Fitting an antibody to a TY-Chap domain

The site on this Actinomyces protein, a TY-Chap N-terminal domain-containing protein, poses a problem of mixed chemistry. Its strands set greasy side chains beside charged and polar ones, so an antibody Fv has to cover the first kind without stranding the second. The structures here, like every gain, loss and tie, are computational estimates rather than measurements.

Target sequence: MPDTPPPPVLSDVIDVGSWARFSPSLAIFIDEQIRCHRLPDDLDVDRGLAVRLVAPAPVITESDLLESEGRRSGLWSLRRKRSPRLPSPEAPGIVLMGKDDCVEMRAPALDTEGRVLLGDDACAQLTALGWARREDRLMRTVEDGRTAAEVVTRVLIEVLRVAHPADLSWLVLEQSC

Starting Fv: VH: QVQLVQSGAEVKKPGSSVKVSCKASGGSFTDAAYSWVRQAPGQGLEWMGWITLLLEKTNYAQKFQGRVIITADESSNTAYMELNSLKSEDTAVYYCAKRQLFQSVSGKPYNYEDYEIWGQGTMVTVSS VL: DIVLTQTPLSLPVSLGDQASISCRSSQSLLYSNGNTYLHWYLQKPGQSPKLLIYKVSNRASGVPDRFSGSGSGTDFTLKISRVEAEDLGVYFCSQNVLYRPTTFGAGTKLELK

Predicted complex (target, then binder):
Amino acid sequence: MPDTPPPPVLSDVIDVGSWARFSPSLAIFIDEQIRCHRLPDDLDVDRGLAVRLVAPAPVITESDLLESEGRRSGLWSLRRKRSPRLPSPEAPGIVLMGKDDCVEMRAPALDTEGRVLLGDDACAQLTALGWARREDRLMRTVEDGRTAAEVVTRVLIEVLRVAHPADLSWLVLEQSC
Amino acid sequence: QVQLVQSGAEVKKPGSSVKVSCKASGGSFTDAAYSWVRQAPGQGLEWMGWITLLLEKTNYAQKFQGRVIITADESSNTAYMELNSLKSEDTAVYYCAKRQLFQSVSGKPYNYEDYEIWGQGTMVTVSS
Amino acid sequence: DIVLTQTPLSLPVSLGDQASISCRSSQSLLYSNGNTYLHWYLQKPGQSPKLLIYKVSNRASGVPDRFSGSGSGTDFTLKISRVEAEDLGVYFCSQNVLYRPTTFGAGTKLELK
């Protein structure tokens, strides 16, 4: 038995009844909870809340990676042995966090063990939607919760292929800014 | 498996500085906190500070404020700890530790909260 | 800073004994989100510390069920139901309550009689 109450589930906080209800509800949550707020009791420390919205299932398989490696094969690749990439057993997600009165969104391409969460096709779809590649993740920064929620909802539907917002879960971080 | 590999042992003179590196192999570098903890010979553990790249934030223990600088280089997946104005009392093994930041939520197949990896330690000896 | 006081500092045992280690904090480790941020580590000779128990009572991956943690607020206990040779070493409690500096207890050396 855990010694503490579990963190609130997504559906207790965000309306997951439909995508049309999800996006405005998420926008309000982002503006009210994700952007940093000053803590009344802890000196001059700004509150920081970050969340990772998590898809219900992985979007990539070992077969997908082998096909991608075959398409990328060339004379240079054949001459140098490359470590094979492994698909992550984890589901992909989107991290939302506050930054300088804006909202930063991150789509990690690798899990914590270096396995692939987003293959080349998914990363290309994100780039086409205005996300920029930075190392092991794709990133985009927007100015408010409405824009963030619209962008996130589009990625969840079009890139992560989430059928219904009720299928989502989340991971939560509360930490000093 | 993800591992943390620290730089090798160092011998330093009083008044000098040391910079210890901690390279994370594989995985997401930015979804974790990197702590620095030291242990003097025969003594307990002493937290020095931590850095998160996700929040772009560092925090230092008061004892080390003004002498310690913790940084990270995302392109090399390496965290650093620099300790200045070394004294003989700074002789210790210096550890880095990686801890997952996000808490697991109900219905998840894994638990981020039980993920923590420590480096092998770096002995720093301060002697004249 | 939150001070953690461990007792005993040395705990001689025979293999197969039950062992109990106490950690008392100077302030409550319960945060407003409902979590209690008290953890236990084991450091075997010549090794880095290894997380055993997080948030009072949750065993880390690979930790045998003979280890259990309990407590609340300011008073915490680590129990080993049947001490094995691989359990010998120094046990530390630690706290990382949000927005507070991390601190460690002084350690409890579990050693053979």

Numbering is sequential along each chain. Binder residues are marked VH (heavy) or VL (light). Each step makes its changes to the incumbent, the leading design at that point.

Step 1. Q: What do VH L54F and VH F102W do together? A: Predicted affinity is higher, and this becomes the incumbent. In CDR-H3, VH W102 covers the same patch as the phenylalanine: target A50, V51, R52, V95 and L171 through L173. In CDR-H2, VH F54 keeps target M97 and R106, reaches V95 and adds a backbone hydrogen bond to R106. Larger rings plausibly bury more greasy surface, but the pose shifts and neither change is tested alone.

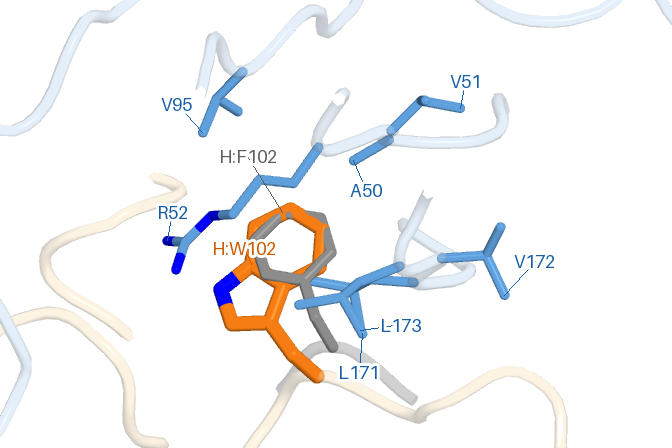
VH F102W beside target A50, V51, R52, V95 and L171 through L173, with the old side chain gray, the new one orange and the target blue. These views use one predicted model apiece and draw its polar contacts as dashes; only those that persist from model to model count as bonds in the text.

Step 2. Q: How about VH Y112D and VH E116D in CDR-H3, with VL N96D in CDR-L3? A: The calculation favors them, and all are carried forward. None of these positions holds a steady target contact before or after, so the effect is presumably indirect. Elsewhere, hydrogen bonds form from VH K57 to the target S176 backbone and from VL N33 to target E174, while VL Y31 loses one to target R47.

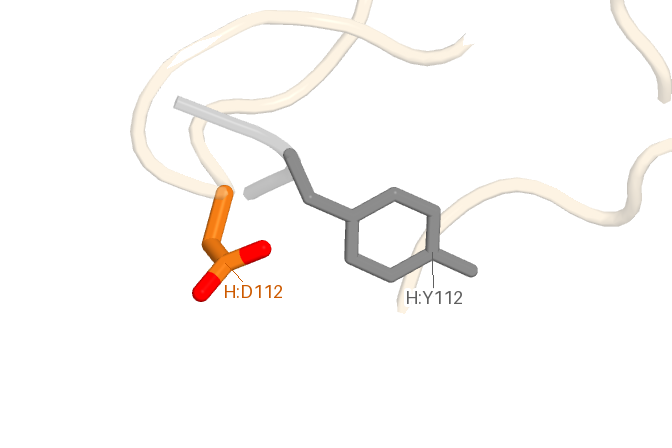
VH Y112D, with the old binder laid onto the new pose and no target residue close enough to draw.

Step 3. Q: What follows from VH L55F, VH Y110V and VL K55P? A: Computed binding goes down sharply, so the incumbent stays. VH F55 adds target A50 and M97 to the leucine's L173 and Q175, but VH V110 gives up the tyrosine's contact with target L171. VL position 55 has no steady partner either way. The lost aromatic contact or a proline-strained CDR-L2 could be responsible.

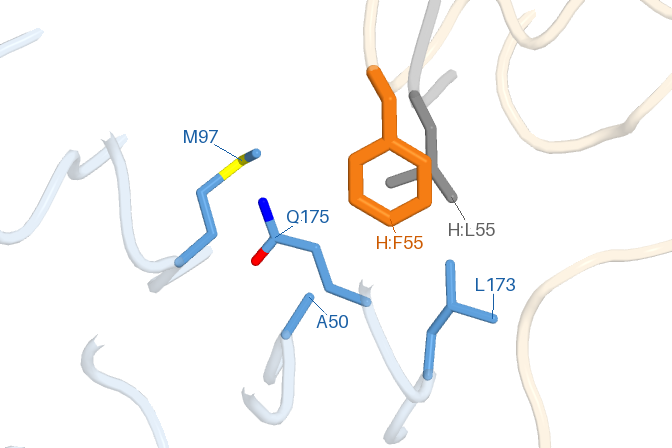
VH L55F with target A50, M97, L173 and Q175.

Step 4. Q: And VH D31E with VH K57I? A: The pair is disfavored by the calculation and dropped. VH E31 preserves the CDR-H1 salt bridge to target R52. Isoleucine, however, cannot make the lysine's hydrogen bonds to target S176 and its backbone. That loss is the likelier cause, though the pose also moves.

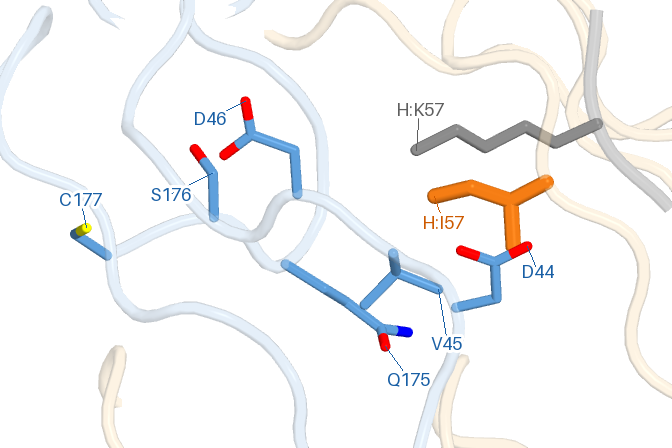
VH K57I near target D44 through D46 and Q175 through C177.

Step 5. Q: Where do VH F54W and VL Y99R lead? A: Predicted affinity is much lower, and neither is kept. VL Y99 lies against target L43, R47, E174 and S176, and hydrogen bonds to E174. In a shifted pose, the arginine retains only R47, a residue of like charge. VH W54 trades target L173 for M97 and R106, so suspicion falls mainly on the missing tyrosine.

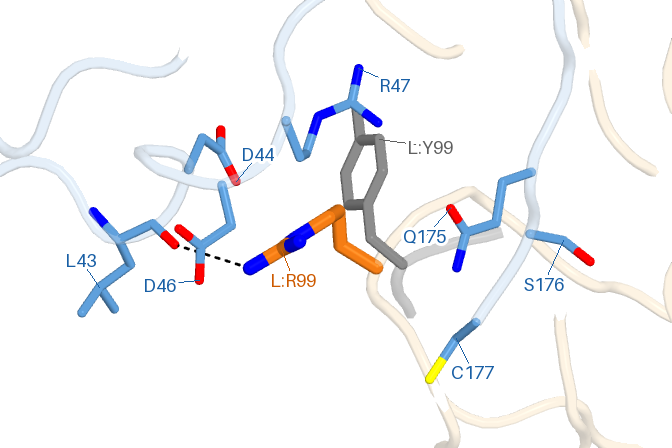
VL Y99R with target L43, D44, D46, R47 and Q175 through C177.

Step 6. Q: What about VH S28K and VL G34P? A: Computed binding is about level, and the incumbent stands. VH K28 exchanges the serine's contact with target T112 for a salt bridge to E90, but also comes near the positive R52, so attraction and repulsion may cancel. VL position 34 only grazes the target's N-terminal stretch in either form.

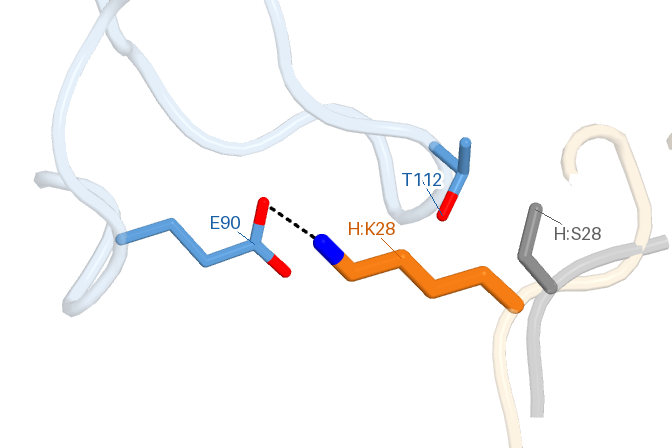
VH S28K with target E90 and T112.

Step 7. Q: What happens with VH F54L and VL G34D? A: The calculation sees little difference, so nothing is adopted. VH L54 loses the ring's contacts with target V95 and L173 but makes a backbone hydrogen bond to R106, and VL D34 has no steady partner. As the pose shifts, VH E56 and VH E74 form salt bridges with target K99 and R137. These may compensate, or the ring may simply be dispensable.

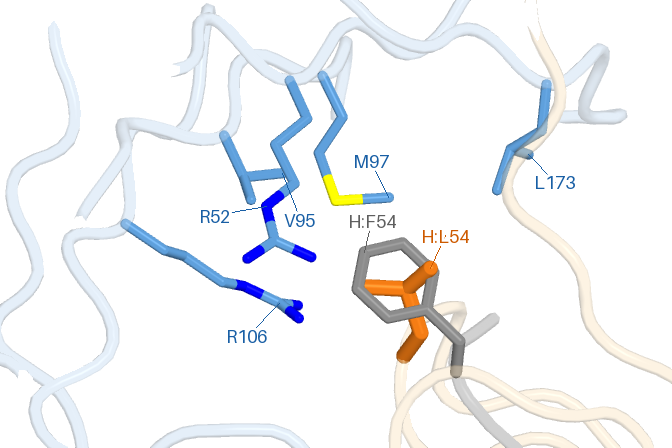
VH F54L among target R52, V95, M97, R106 and L173.

Step 8. Q: How does VH L101F fare alone? A: Computed binding falls steeply, and leucine stays. Both side chains rest on target L173, so the contacts do not explain the drop. One inference is that this CDR-H3 position fits a branched leucine more comfortably than a broad, rigid ring.

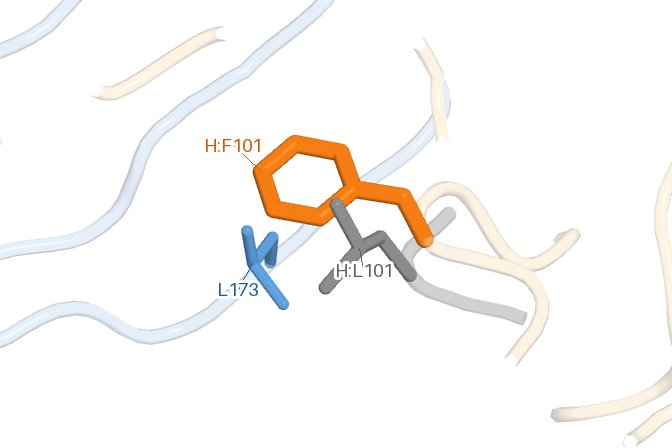
VH L101F beside target L173.

Step 9. Q: What does VL Y31K do in CDR-L1? A: Predicted affinity is lower, and the change is discarded. Neither residue contacts the target steadily, yet the pose moves, parting VH V105 from target W170 and VL Y99 from target L43. The tyrosine may help position the surrounding loops.

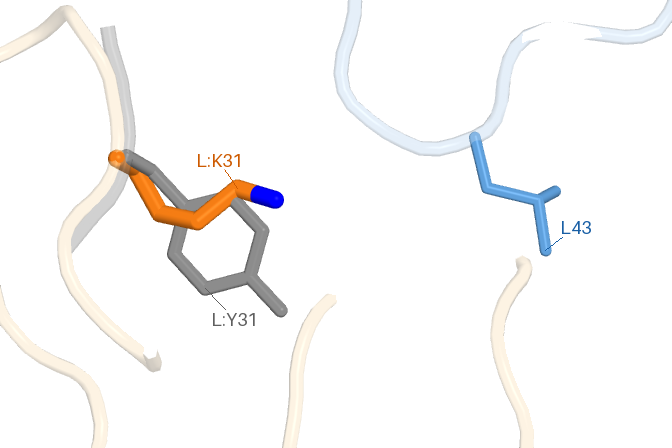
VL Y31K near target L43, with the old binder laid onto the new pose.

Step 10. Q: What comes of VH W102L, VH Q103E and VH V105A? A: The set is strongly disfavored by the calculation and rejected. No reliable complex emerges, so the new contacts are unknown. In the incumbent, VH W102 covers the greasy patch, VH Q103 pairs its backbone with target V172, and VH V105 touches target W170. Shrinking two hydrophobic side chains while adding a charge may undo this grip.

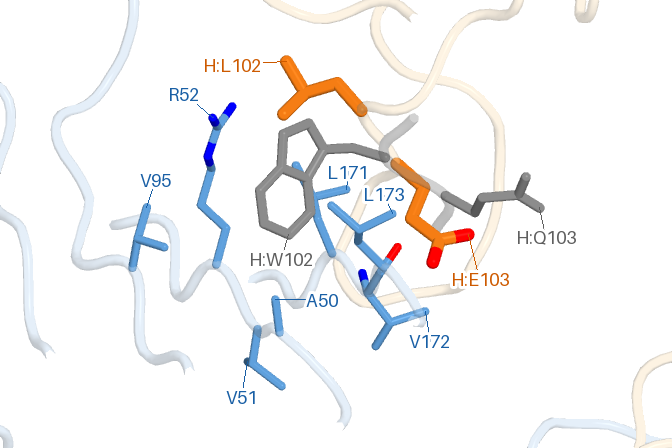
VH W102L and VH Q103E, with the variant laid onto the earlier pose beside target A50 through R52, V95 and L171 through L173.

Step 11. Q: How do VH F54L, VH S104P and VL Y99W combine? A: Computed binding goes down, leaving the incumbent in place. VL W99 keeps contact with target R47 and E174 but loses L43, S176 and the hydrogen bond. VH L54 behaves as in step 7, and VH P104, like the serine, only skims the strand around target L171. Tryptophan may be a poor substitute for tyrosine, although proline could also strain CDR-H3.

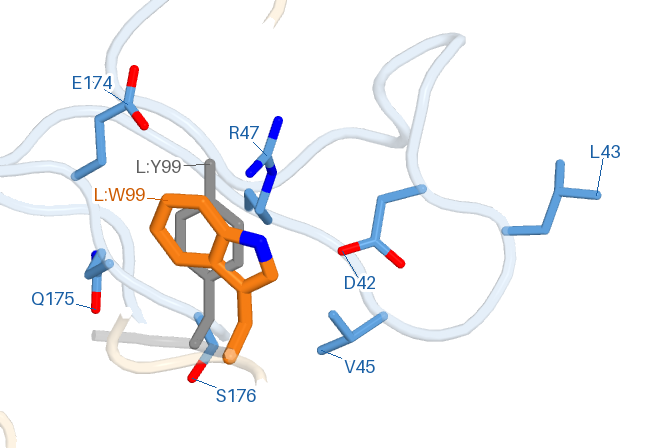
VL Y99W with target D42, L43, V45, R47 and E174 through S176.

Step 12. Q: What is the effect of VL S57P? A: Predicted affinity is essentially unchanged, and serine is retained. This CDR-L2 position makes no steady target contact with either residue, which fits its apparent tolerance.

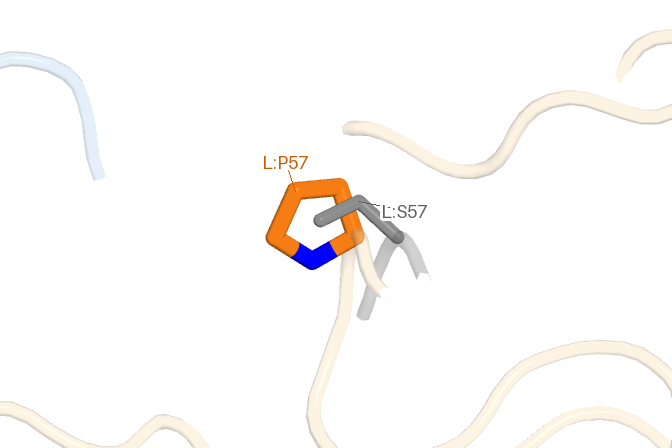
VL S57P, with the old binder laid onto the new pose and no target residue within drawing range.

Step 13. Q: What about VL K55Q alongside VL Y99R? A: Predicted affinity is far lower, and both are set aside. The pose shifts and VL R99 meets only target V45 and S176, giving up L43, R47 and E174. VL N33 also loses its hydrogen bond to target E174. VL position 55 has no steady contact before or after, and the echo of step 5 points toward the arginine.

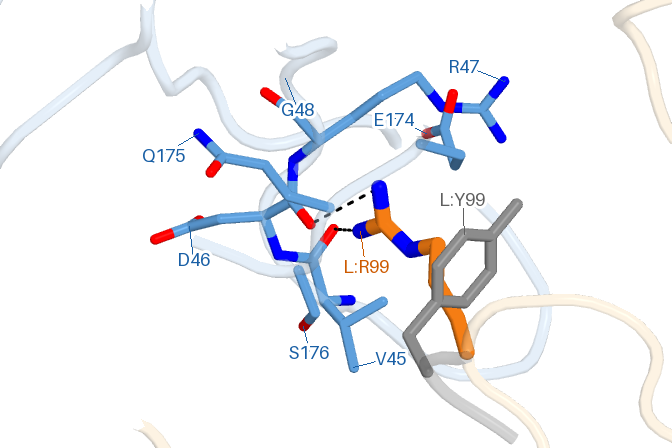
VL Y99R with target V45 through G48 and E174 through S176.

Step 14. Q: How does VL N33S turn out? A: It is favored by the calculation and becomes the incumbent. Serine keeps the hydrogen bond to target E174 and adds contact with L49 and V172, perhaps because a shorter side chain lets CDR-L1 settle closer. Elsewhere, VL Y31 reaches target E174, VL R100 forms a salt bridge with target D41, and VH V105 moves from target W170 to L10.

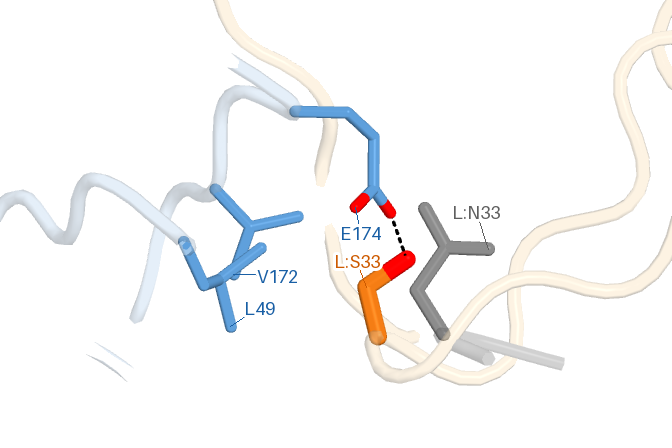
VL N33S with target L49, V172 and E174.

Step 15. Q: What do VH S28Q, VH L101N and VL L98Y bring? A: Computed binding goes down, and none is kept. VH Q28 still touches target T112, and VL Y98 merely brushes the target. VH N101 remains against target L173, but a polar amide is probably a poorer partner there than leucine. VL Y99 and VL R100 also lose target L43, so the cause is uncertain.

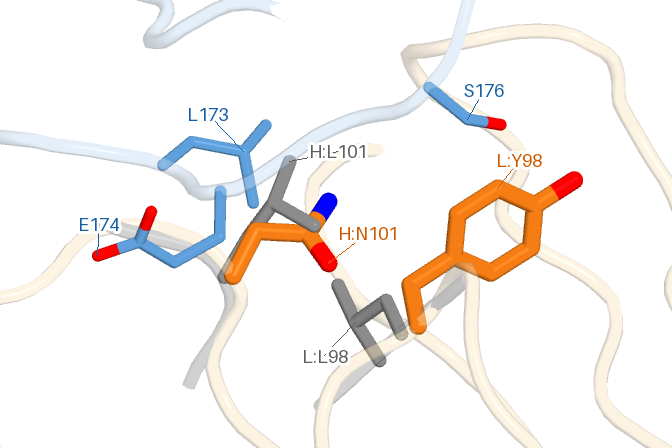
VH L101N and VL L98Y with target L173, E174 and S176.

Step 16. Q: What results from VH L55R with VH W102L? A: The calculation heavily disfavors the pair, and the incumbent holds. The binder cannot be placed with confidence. Arginine brings a charge to a position that lay against target L173 and Q175, while leucine offers the greasy patch less surface than tryptophan. VH W102L is shared with step 10, which implicates it without isolating it.

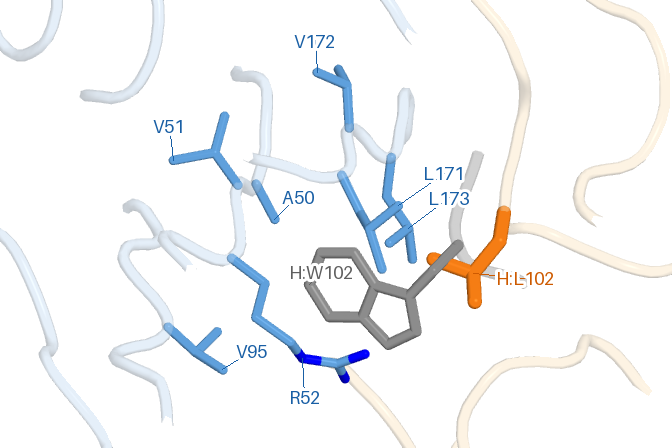
VH W102L with target A50, V51, R52, V95 and L171 through L173.

The best design overall comes from step 14 and carries VH L54F, F102W, Y112D and E116D with VL N33S and N96D. Its predicted affinity is much higher than the starting Fv's, and its interface is modelled with confidence.

Final Fv: VH: QVQLVQSGAEVKKPGSSVKVSCKASGGSFTDAAYSWVRQAPGQGLEWMGWITLFLEKTNYAQKFQGRVIITADESSNTAYMELNSLKSEDTAVYYCAKRQLWQSVSGKPYNDEDYDIWGQGTMVTVSS VL: DIVLTQTPLSLPVSLGDQASISCRSSQSLLYSSGNTYLHWYLQKPGQSPKLLIYKVSNRASGVPDRFSGSGSGTDFTLKISRVEAEDLGVYFCSQDVLYRPTTFGAGTKLELK

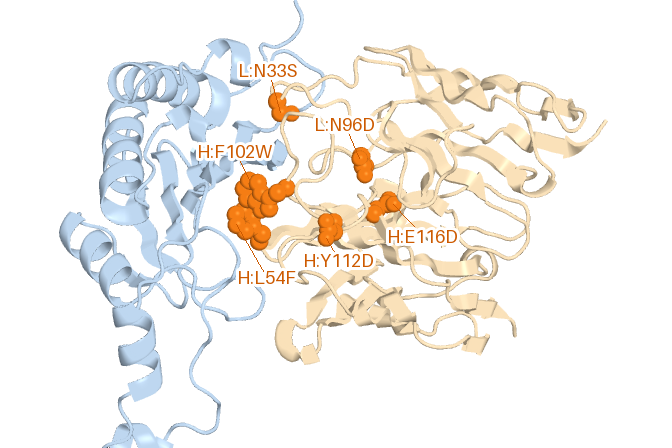
The whole final complex, with the target pale blue, the binder pale orange and side chains that differ from the start as orange spheres.

For this target, the predictions favor a hydrophobic center with a polar rim. The center calls for a large aromatic at VH 102, over target A50 through R52, V95 and L171 through L173, with the VH Q103 backbone paired to target V172. Target L173 is best served by leucine at VH 101, helped by VH L55 and by phenylalanine or leucine at VH 54. At the rim, the favored designs have a small hydrogen-bonding serine at VL 33 for target E174, tyrosine at VL 99 between target R47 and S176, lysine at VH 57 for target S176, and an acid at VH 31 for target R52.

The clearest changes to avoid are VH L101F and VL Y31K, each disfavored alone. Leucine at VH 102, arginine at VL 99 and replacements for VH L55 also accompany large predicted losses, though always alongside other changes.